Scientist: Our target is a tail component of the bacteriophage HK97-gp10 type, and our binder is an antibody Fv.

Target: MTDCAKVFETALAAGNAALEAAKPTPMTVVGGGERYFVSEGACGFAWVAFKGNTKFGRWAKKVGVARAAYPTGMQYWVSQGGQSVDRKEAFARAFAAVLNSNGIEAYANYRMD

Starting antibody: VH: EVKLHQSGAELVNPGASVKISCKAPGYDFTSDFIEWVKQRPGHGLEWIGEIDTENGDTNYNEKFKDKATFTADTSSNTAYMQLSSLTSDDSAVYYCAKGLFRYWGQGTTVTVSS VL: DIELTQSPSSMYASLGERVTITCKASQDVVNLLNWFQQKPGKSPKTLIYHANKLKDGVPSRFSGSGSGQDYSLIISSLEFEDMGIYYCLQGFIDPLTFGGGTKLELK

Modelled complex:
Amino acid sequence: MTDCAKVFETALAAGNAALEAAKPTPMTVVGGGERYFVSEGACGFAWVAFKGNTKFGRWAKKVGVARAAYPTGMQYWVSQGGQSVDRKEAFARAFAAVLNSNGIEAYANYRMD
Amino acid sequence: EVKLHQSGAELVNPGASVKISCKAPGYDFTSDFIEWVKQRPGHGLEWIGEIDTENGDTNYNEKFKDKATFTADTSSNTAYMQLSSLTSDDSAVYYCAKGLFRYWGQGTTVTVSS
Amino acid sequence: DIELTQSPSSMYASLGERVTITCKASQDVVNLLNWFQQKPGKSPKTLIYHANKLKDGVPSRFSGSGSGQDYSLIISSLEFEDMGIYYCLQGFIDPLTFGGGTKLELK
Repeated sequence: MTDCAKVFETALAAGNAALEAAKPTPMTVVGGGERYFVSEGACGFAWVAFKGNTKFGRWAKKVGVARAAYPTGMQYWVSQGGQSVDRKEAFARAFAAVLNSNGIEAYANYRMD
Repeated sequence: EVKLHQSGAELVNPGASVKISCKAPGYDFTSDFIEWVKQRPGHGLEWIGEIDTENGDTNYNEKFKDKATFTADTSSNTAYMQLSSLTSDDSAVYYCAKGLFRYWGQGTTVTVSS
Repeated sequence: DIELTQSPSSMYASLGERVTITCKASQDVVNLLNWFQQKPGKSPKTLIYHANKLKDGVPSRFSGSGSGQDYSLIISSLEFEDMGIYYCLQGFIDPLTFGGGTKLELK
């Protein structure tokens, strides 16, 4: 349990560092006959998926840092990075990498809004 | 809503053991951990430890590892804490809790006679 | 061990007043902080979990805020039934630890 909290804390730190270092792909949006520059790029969501029946999965459910996925598994949803899907994806990838390096099978996911 | 029901008050002799039960609804019993807490007047609340009711894994506060033993019986939807080698310092109200303390039992008073 | 320091240790307040109780953790607890109310002779009753989530059935005058190491419980308009002792708990790192409590009394 203490090991799970330490891994999670390390994953958060890695995710935040990657989020801050991210360079979103800027975009131009056309609306109402005008062009708008969006420096942070597309809006979206990101999350990290992992198994729920592992020691880490049971811990994450207990403390409430992750939500149950249908039909199985757990998801850590990235609340950091404002609306930028590029920043959120960077967070999720770095977070998942720390989990995987600690023997916790995990997958970073994202979806444009 | 989760209702946790604990066993009744205990009056015990020094050196004896006591076993406190904590019954949870069957549909929710294995969904998360059962936590155990000690409360004495003037000493606040102390976490004793926890048991994962799905697989029986336990985590103990180092302070209590030689005092408390947790078990769970999924067939009766009941978690147990045994306190051993009782002394007057063990006289307290003991709580079980579930959902990382979102739900609390009513408490069990243990009084160790002098 | 993570130490939780509650402030104040006791206070008096009048009906209808806004009451704020603070809990400072010795390190970041990543919003895994709960607030409980305990009345004399009763078990604790959870008010807030995960720093700011109101437990079902708890009056909306209760709220929680904070992050990192600094958390607060807020009662927007004190009611007579709100008298008792309030505790915080961190649920992040073993051993799980409680604040020392804040006794809230009617002025």

Where do they meet?

Colleague: Mainly on two helical stretches. The target presents positive R58, K61 and K62 beside a largely nonpolar surface that includes A5, F8, L12, W59 and V63. Antibody residues carry H: or L: for heavy or light, numbered sequentially along each chain; target residues have no prefix. All structures and outcomes here are predictions, and experiments might disagree.

Scientist: The start is our first reference. H:L100 rests against V63. Does H:L100P strengthen binding?

Colleague: No, predicted binding weakens. Proline only grazes K62, V63 and G64, while L:F92 loses F8 and L:D28 sits near the like-charged E9. Poorer packing and repulsion may both contribute.

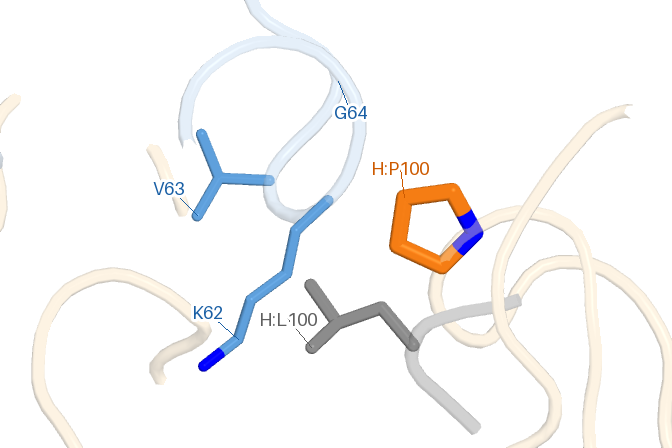
H:L100P beside K62, V63 and G64, with the old side chain gray, the new orange and target residues blue. The close-ups each come from a single predicted structure, whose polar contacts are dashed; the text counts only contacts that most of the models share.

Scientist: H:D52 forms a salt bridge with R58, L:L32 contacts V63 and V65, and L:D94 brushes M1 and T2. True or false: H:D52N/L:L32Q/L:D94E would cost binding.

Colleague: True, predicted binding drops sharply, and no reliable complex emerges. Neutralizing R58's partner and putting a polar group against valines are both plausible causes.

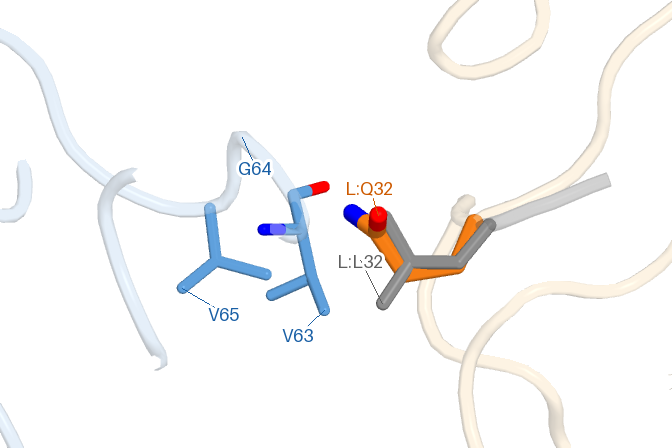
L:L32Q with V63, G64 and V65.

Scientist: H:D32 grazes R58, H:N59 lies against M1, and L:G91 skims V63. What does H:D32G/H:N59D/L:G91D do to affinity?

Colleague: It greatly lowers predicted affinity, leaving the antibody's placement uncertain. A charge beside nonpolar V63 could be costly, but the changes cannot be separated.

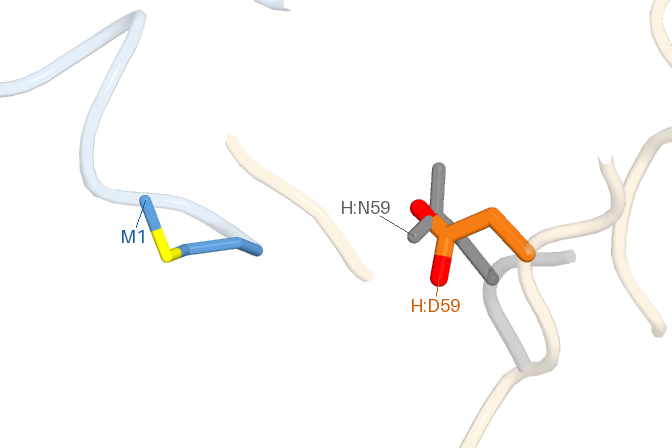
H:N59D with M1.

Scientist: H:S31 makes a backbone hydrogen bond with K61. H:F33 contacts M1, R58 and K62, and L:F92 covers A5, F8, E9 and W59. Following H:S31E/H:F33D/L:F92L, how does binding compare?

Colleague: It is predicted to be far worse than the reference, with no dependable arrangement. Removing both aromatic rings probably sacrifices too much packing.

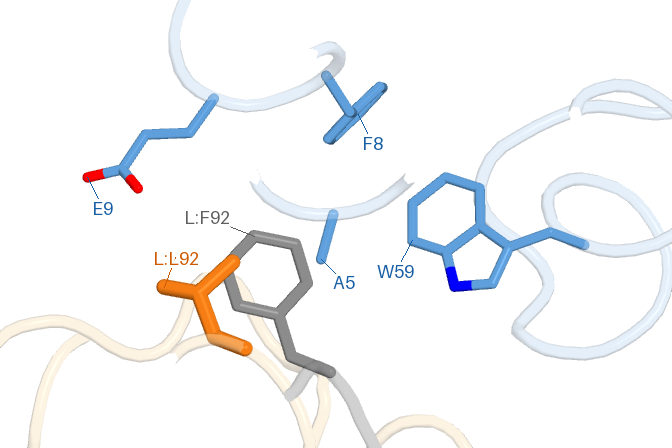
L:F92L with A5, F8, E9 and W59.

Scientist: Does H:D52M alone, replacing that salt-bridge partner of R58, strengthen the hold?

Colleague: No, modelled binding gets much weaker, and the complex is poorly defined. Methionine is longer and uncharged, so the short acid's pairing with arginine seems important.

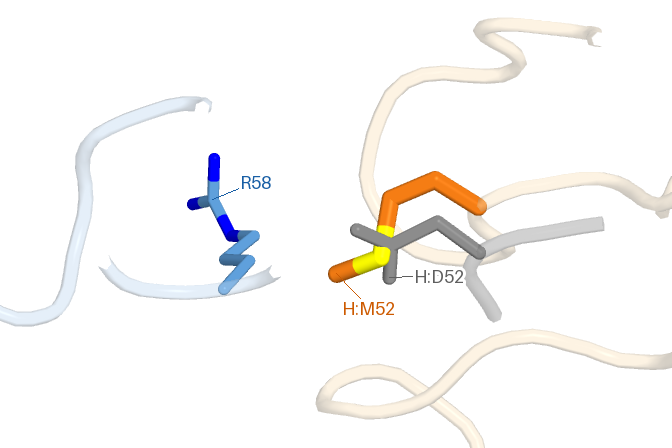
H:D52M with R58.

Scientist: L:V30 only just reaches F8 and L12. True or false: L:V30L would cost binding.

Colleague: False; it gains predicted binding and becomes the reference. Leucine settles against F8 and L12, although H:L100 loses its packing with V63. The extra reach probably fills a nonpolar gap.

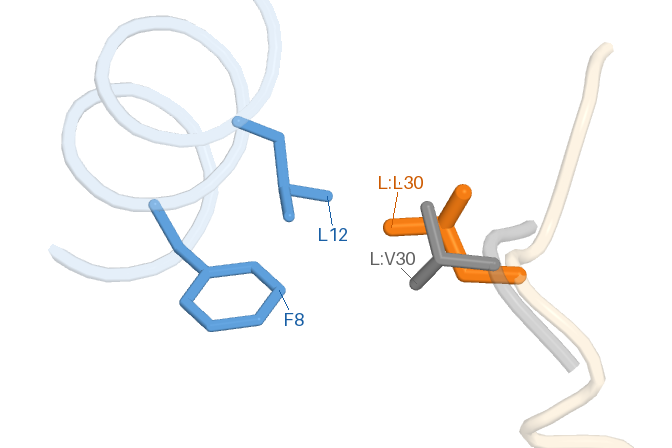
L:V30L with F8 and L12.

Scientist: Now L:L32 contacts V63 and V65, L:F92 contacts A5, E9 and W59, and L:D94 rests on M1. What does L:L32Q/L:F92L/L:D94E do to affinity?

Colleague: It lowers expected affinity steeply, and no convincing fit appears. Weakening the light chain's nonpolar contacts is a likely reason.

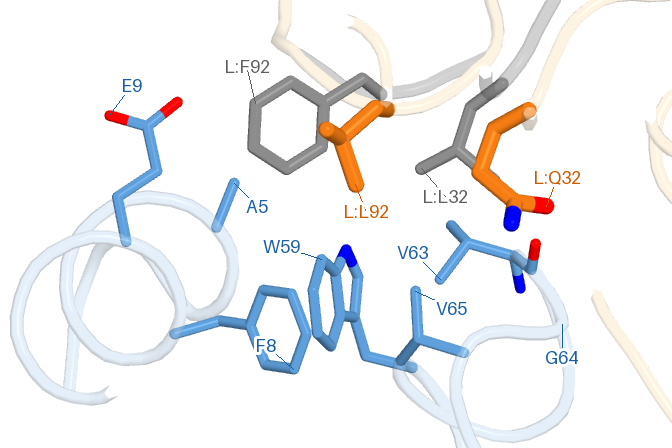
L:F92L and L:L32Q with A5, F8, E9, W59, V63, G64 and V65.

Scientist: H:G99 has no lasting contact, H:L100 now leans on K62, and L:D94 on M1. How does H:G99P/H:L100P/L:D94E compare with the reference?

Colleague: It is predicted to bind better, and all three changes carry forward. H:P99 packs against K62, H:P100 grazes it, and L:E94 forms a salt bridge with it, while H:S31 loses its bond to K61. Glutamate's reach and a stiffer loop may help. H:L100P alone is unfavorable in the starting antibody, so its companions may offset or alter its effect.

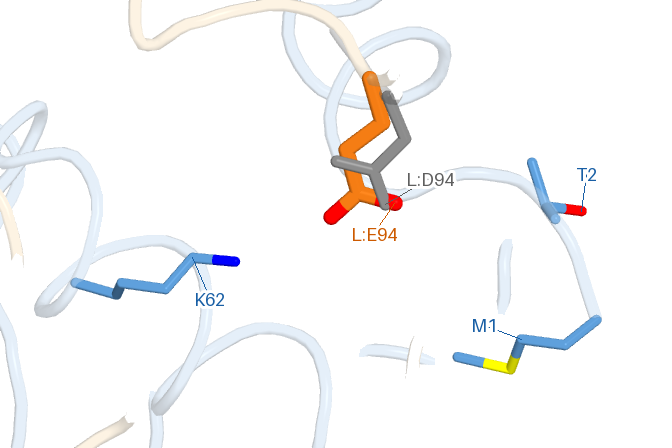
L:D94E with M1, T2 and K62.

Scientist: H:E54 now just brushes R58, L:G91 skims V63, and L:F92 covers A5, F8, E9 and W59. Does H:E54G/L:G91A/L:F92L strengthen binding?

Colleague: No, computed binding weakens. L:L92 merely grazes M1 and A5. The L:E94 salt bridge disappears, as does L:H50's hydrogen bond to the V63 backbone. New light-chain packing against E9, W59 and V65 apparently cannot compensate.

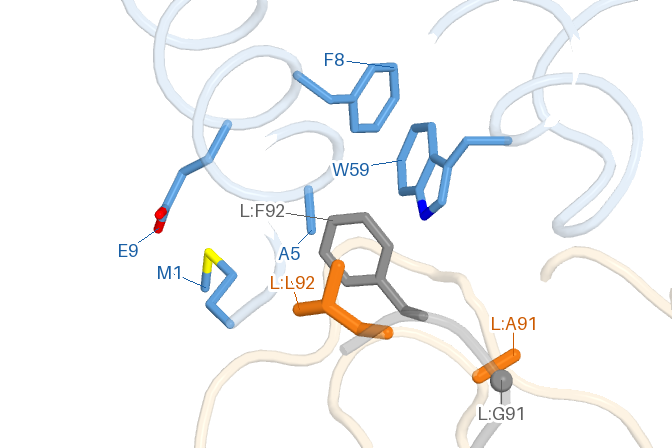
L:F92L and L:G91A with M1, A5, F8, E9 and W59.

Scientist: H:N55 lightly touches R58. True or false: H:N55W would cost binding.

Colleague: False; predicted binding stays about the same, and we keep the reference. Tryptophan spreads over N53, T54, K55 and R58, H:S31 meets K62, and H:D32 pairs with R58. These added contacts don't explain the lack of gain.

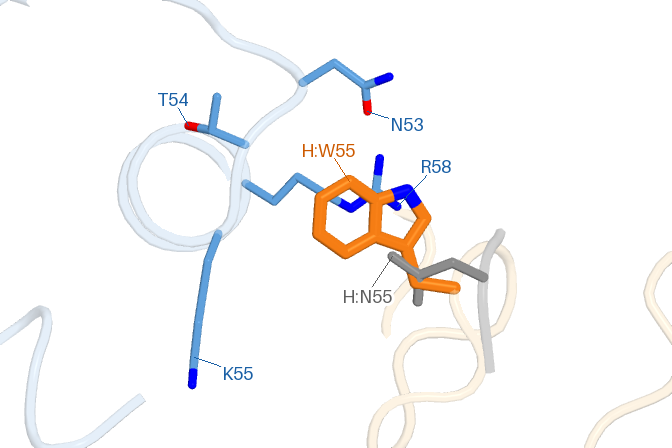
H:N55W with N53, T54, K55 and R58.

Scientist: H:S31 and L:N52 have no stable contacts, while L:F92 covers its usual patch. What does H:S31D/L:N52S/L:F92L do to affinity?

Colleague: It lowers predicted affinity. H:D31 makes salt bridges with R58 and K61, and L:S52 stays unengaged. L:L92 only skims A5, E9 and W59, and that lost packing probably outweighs the new charge pairs.

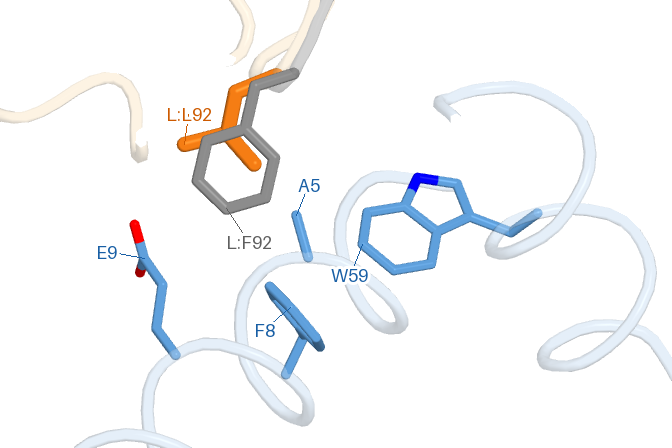
L:F92L with A5, F8, E9 and W59.

Scientist: H:E35 makes glancing contact with K62. Following H:E35W, how does the variant compare?

Colleague: It is expected to bind far worse than the reference. Tryptophan presses against K62, L:H50 gains G64, and L:F92 loses F8. That hardly explains so large a drop; perhaps the ring crowds the antibody's interior, or the acid near lysine matters.

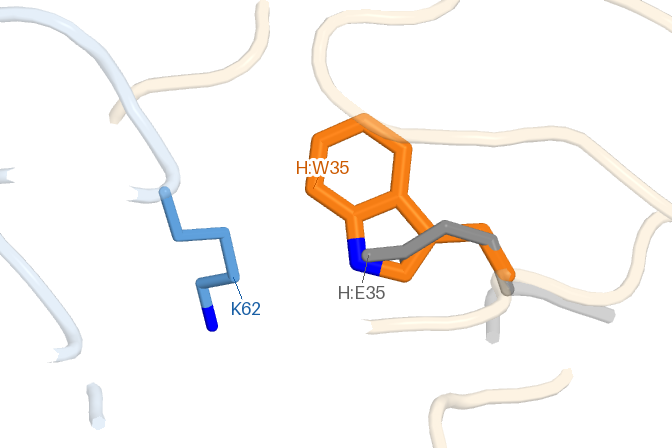
H:E35W with K62.

Scientist: Take just the unengaged H:S31, and L:F92 on A5, F8, E9 and W59. Does H:S31D/L:F92L strengthen the hold?

Colleague: No, modelled binding weakens. H:D31 pairs with K61, but L:L92 retains packing only with A5. The loss occurs without L:N52S, pointing toward the missing ring.

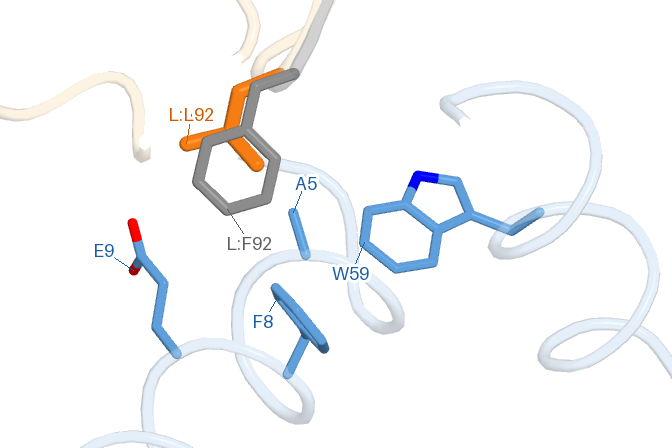
L:F92L with A5, F8, E9 and W59.

Scientist: Add L:G91, which skims V63, to those positions. True or false: H:S31D/L:G91A/L:F92L would cost binding.

Colleague: True, predicted binding falls. H:D31 bridges to R58 and K61, and packing grows elsewhere, but L:L92 scarcely reaches M1 and A5, and L:H50 loses its bond to V63. Alanine's added methyl seems unable to make up for the ring.

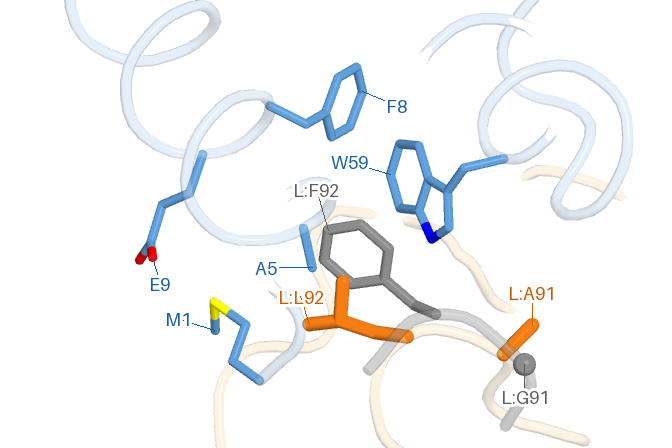
L:F92L and L:G91A with M1, A5, F8, E9 and W59.

Scientist: H:P99 sits against K62, L:L32 against V63, and L:F92 on the same patch. What does H:P99E/L:L32M/L:F92M do to affinity?

Colleague: It greatly lowers computed affinity, with no trustworthy binding geometry. Flexible side chains may fit less well than the shapes they replace, though no single change can be blamed.

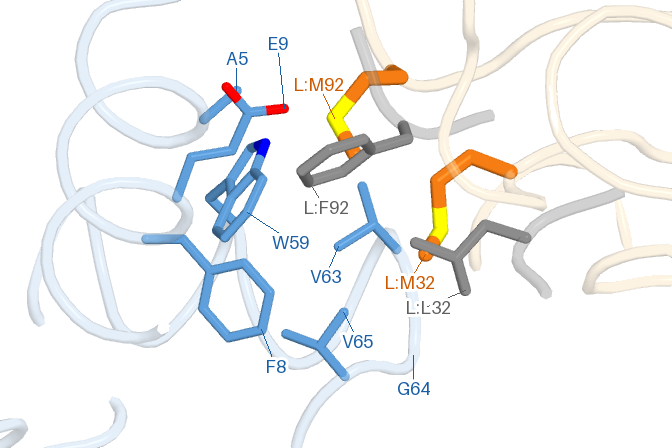
L:F92M and L:L32M with A5, F8, E9, W59, V63, G64 and V65.

Scientist: Neither H:S31 nor H:F101 holds a steady target contact. Following H:S31D/H:F101K, how does binding compare?

Colleague: It is predicted to be better, making this the reference. H:D31 forms salt bridges with R58 and K61, H:F33 gains K61, and H:P100 meets V63 and G64, although L:F92 loses F8. H:K101 makes no lasting contact. The aspartate plausibly helps when L:F92 is retained, but the lysine could act indirectly.

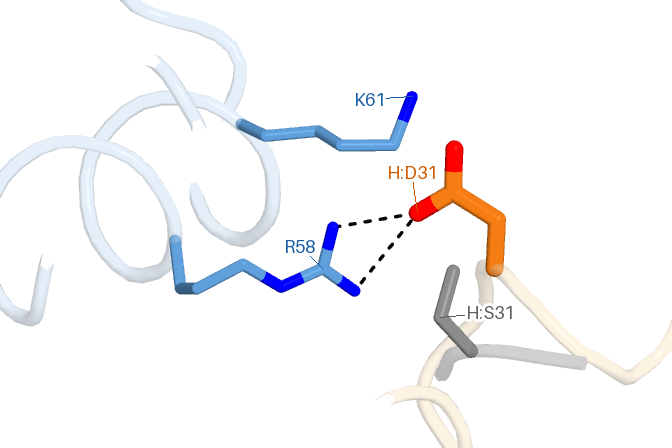
H:S31D with R58 and K61.

Scientist: Which design is best overall?

Colleague: That one, carrying H:S31D/H:G99P/H:L100P/H:F101K/L:V30L/L:D94E. It is predicted to bind far better than the start, with a confidently modelled interface.

Final antibody: VH: EVKLHQSGAELVNPGASVKISCKAPGYDFTDDFIEWVKQRPGHGLEWIGEIDTENGDTNYNEKFKDKATFTADTSSNTAYMQLSSLTSDDSAVYYCAKPPKRYWGQGTTVTVSS VL: DIELTQSPSSMYASLGERVTITCKASQDVLNLLNWFQQKPGKSPKTLIYHANKLKDGVPSRFSGSGSGQDYSLIISSLEFEDMGIYYCLQGFIEPLTFGGGTKLELK

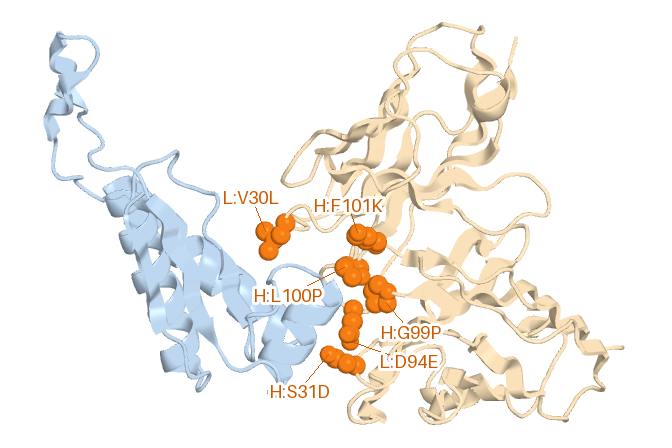
The final complex, with the target pale blue, the antibody pale orange and side chains differing from the start as orange spheres.

Scientist: What does this target want from a binder?

Colleague: The predictions favor acids around its positive helix: H:D31 for R58 and K61, H:D52 for R58, and H:E50 and L:E94 for K62, with H:F33 and H:P99 packing alongside. On the nonpolar surface, they favor leucines at L:30 and L:32, reaching F8 and the V63/V65 pair respectively, and phenylalanine at L:92. L:H50 adds a hydrogen bond to the V63 backbone.

They disfavor removing the acid at H:52 or placing tryptophan at H:35. Every variant replacing H:F33, L:L32 or L:F92 also fares worse, though always alongside other changes. Extra contact alone, as with H:N55W, need not improve predicted binding.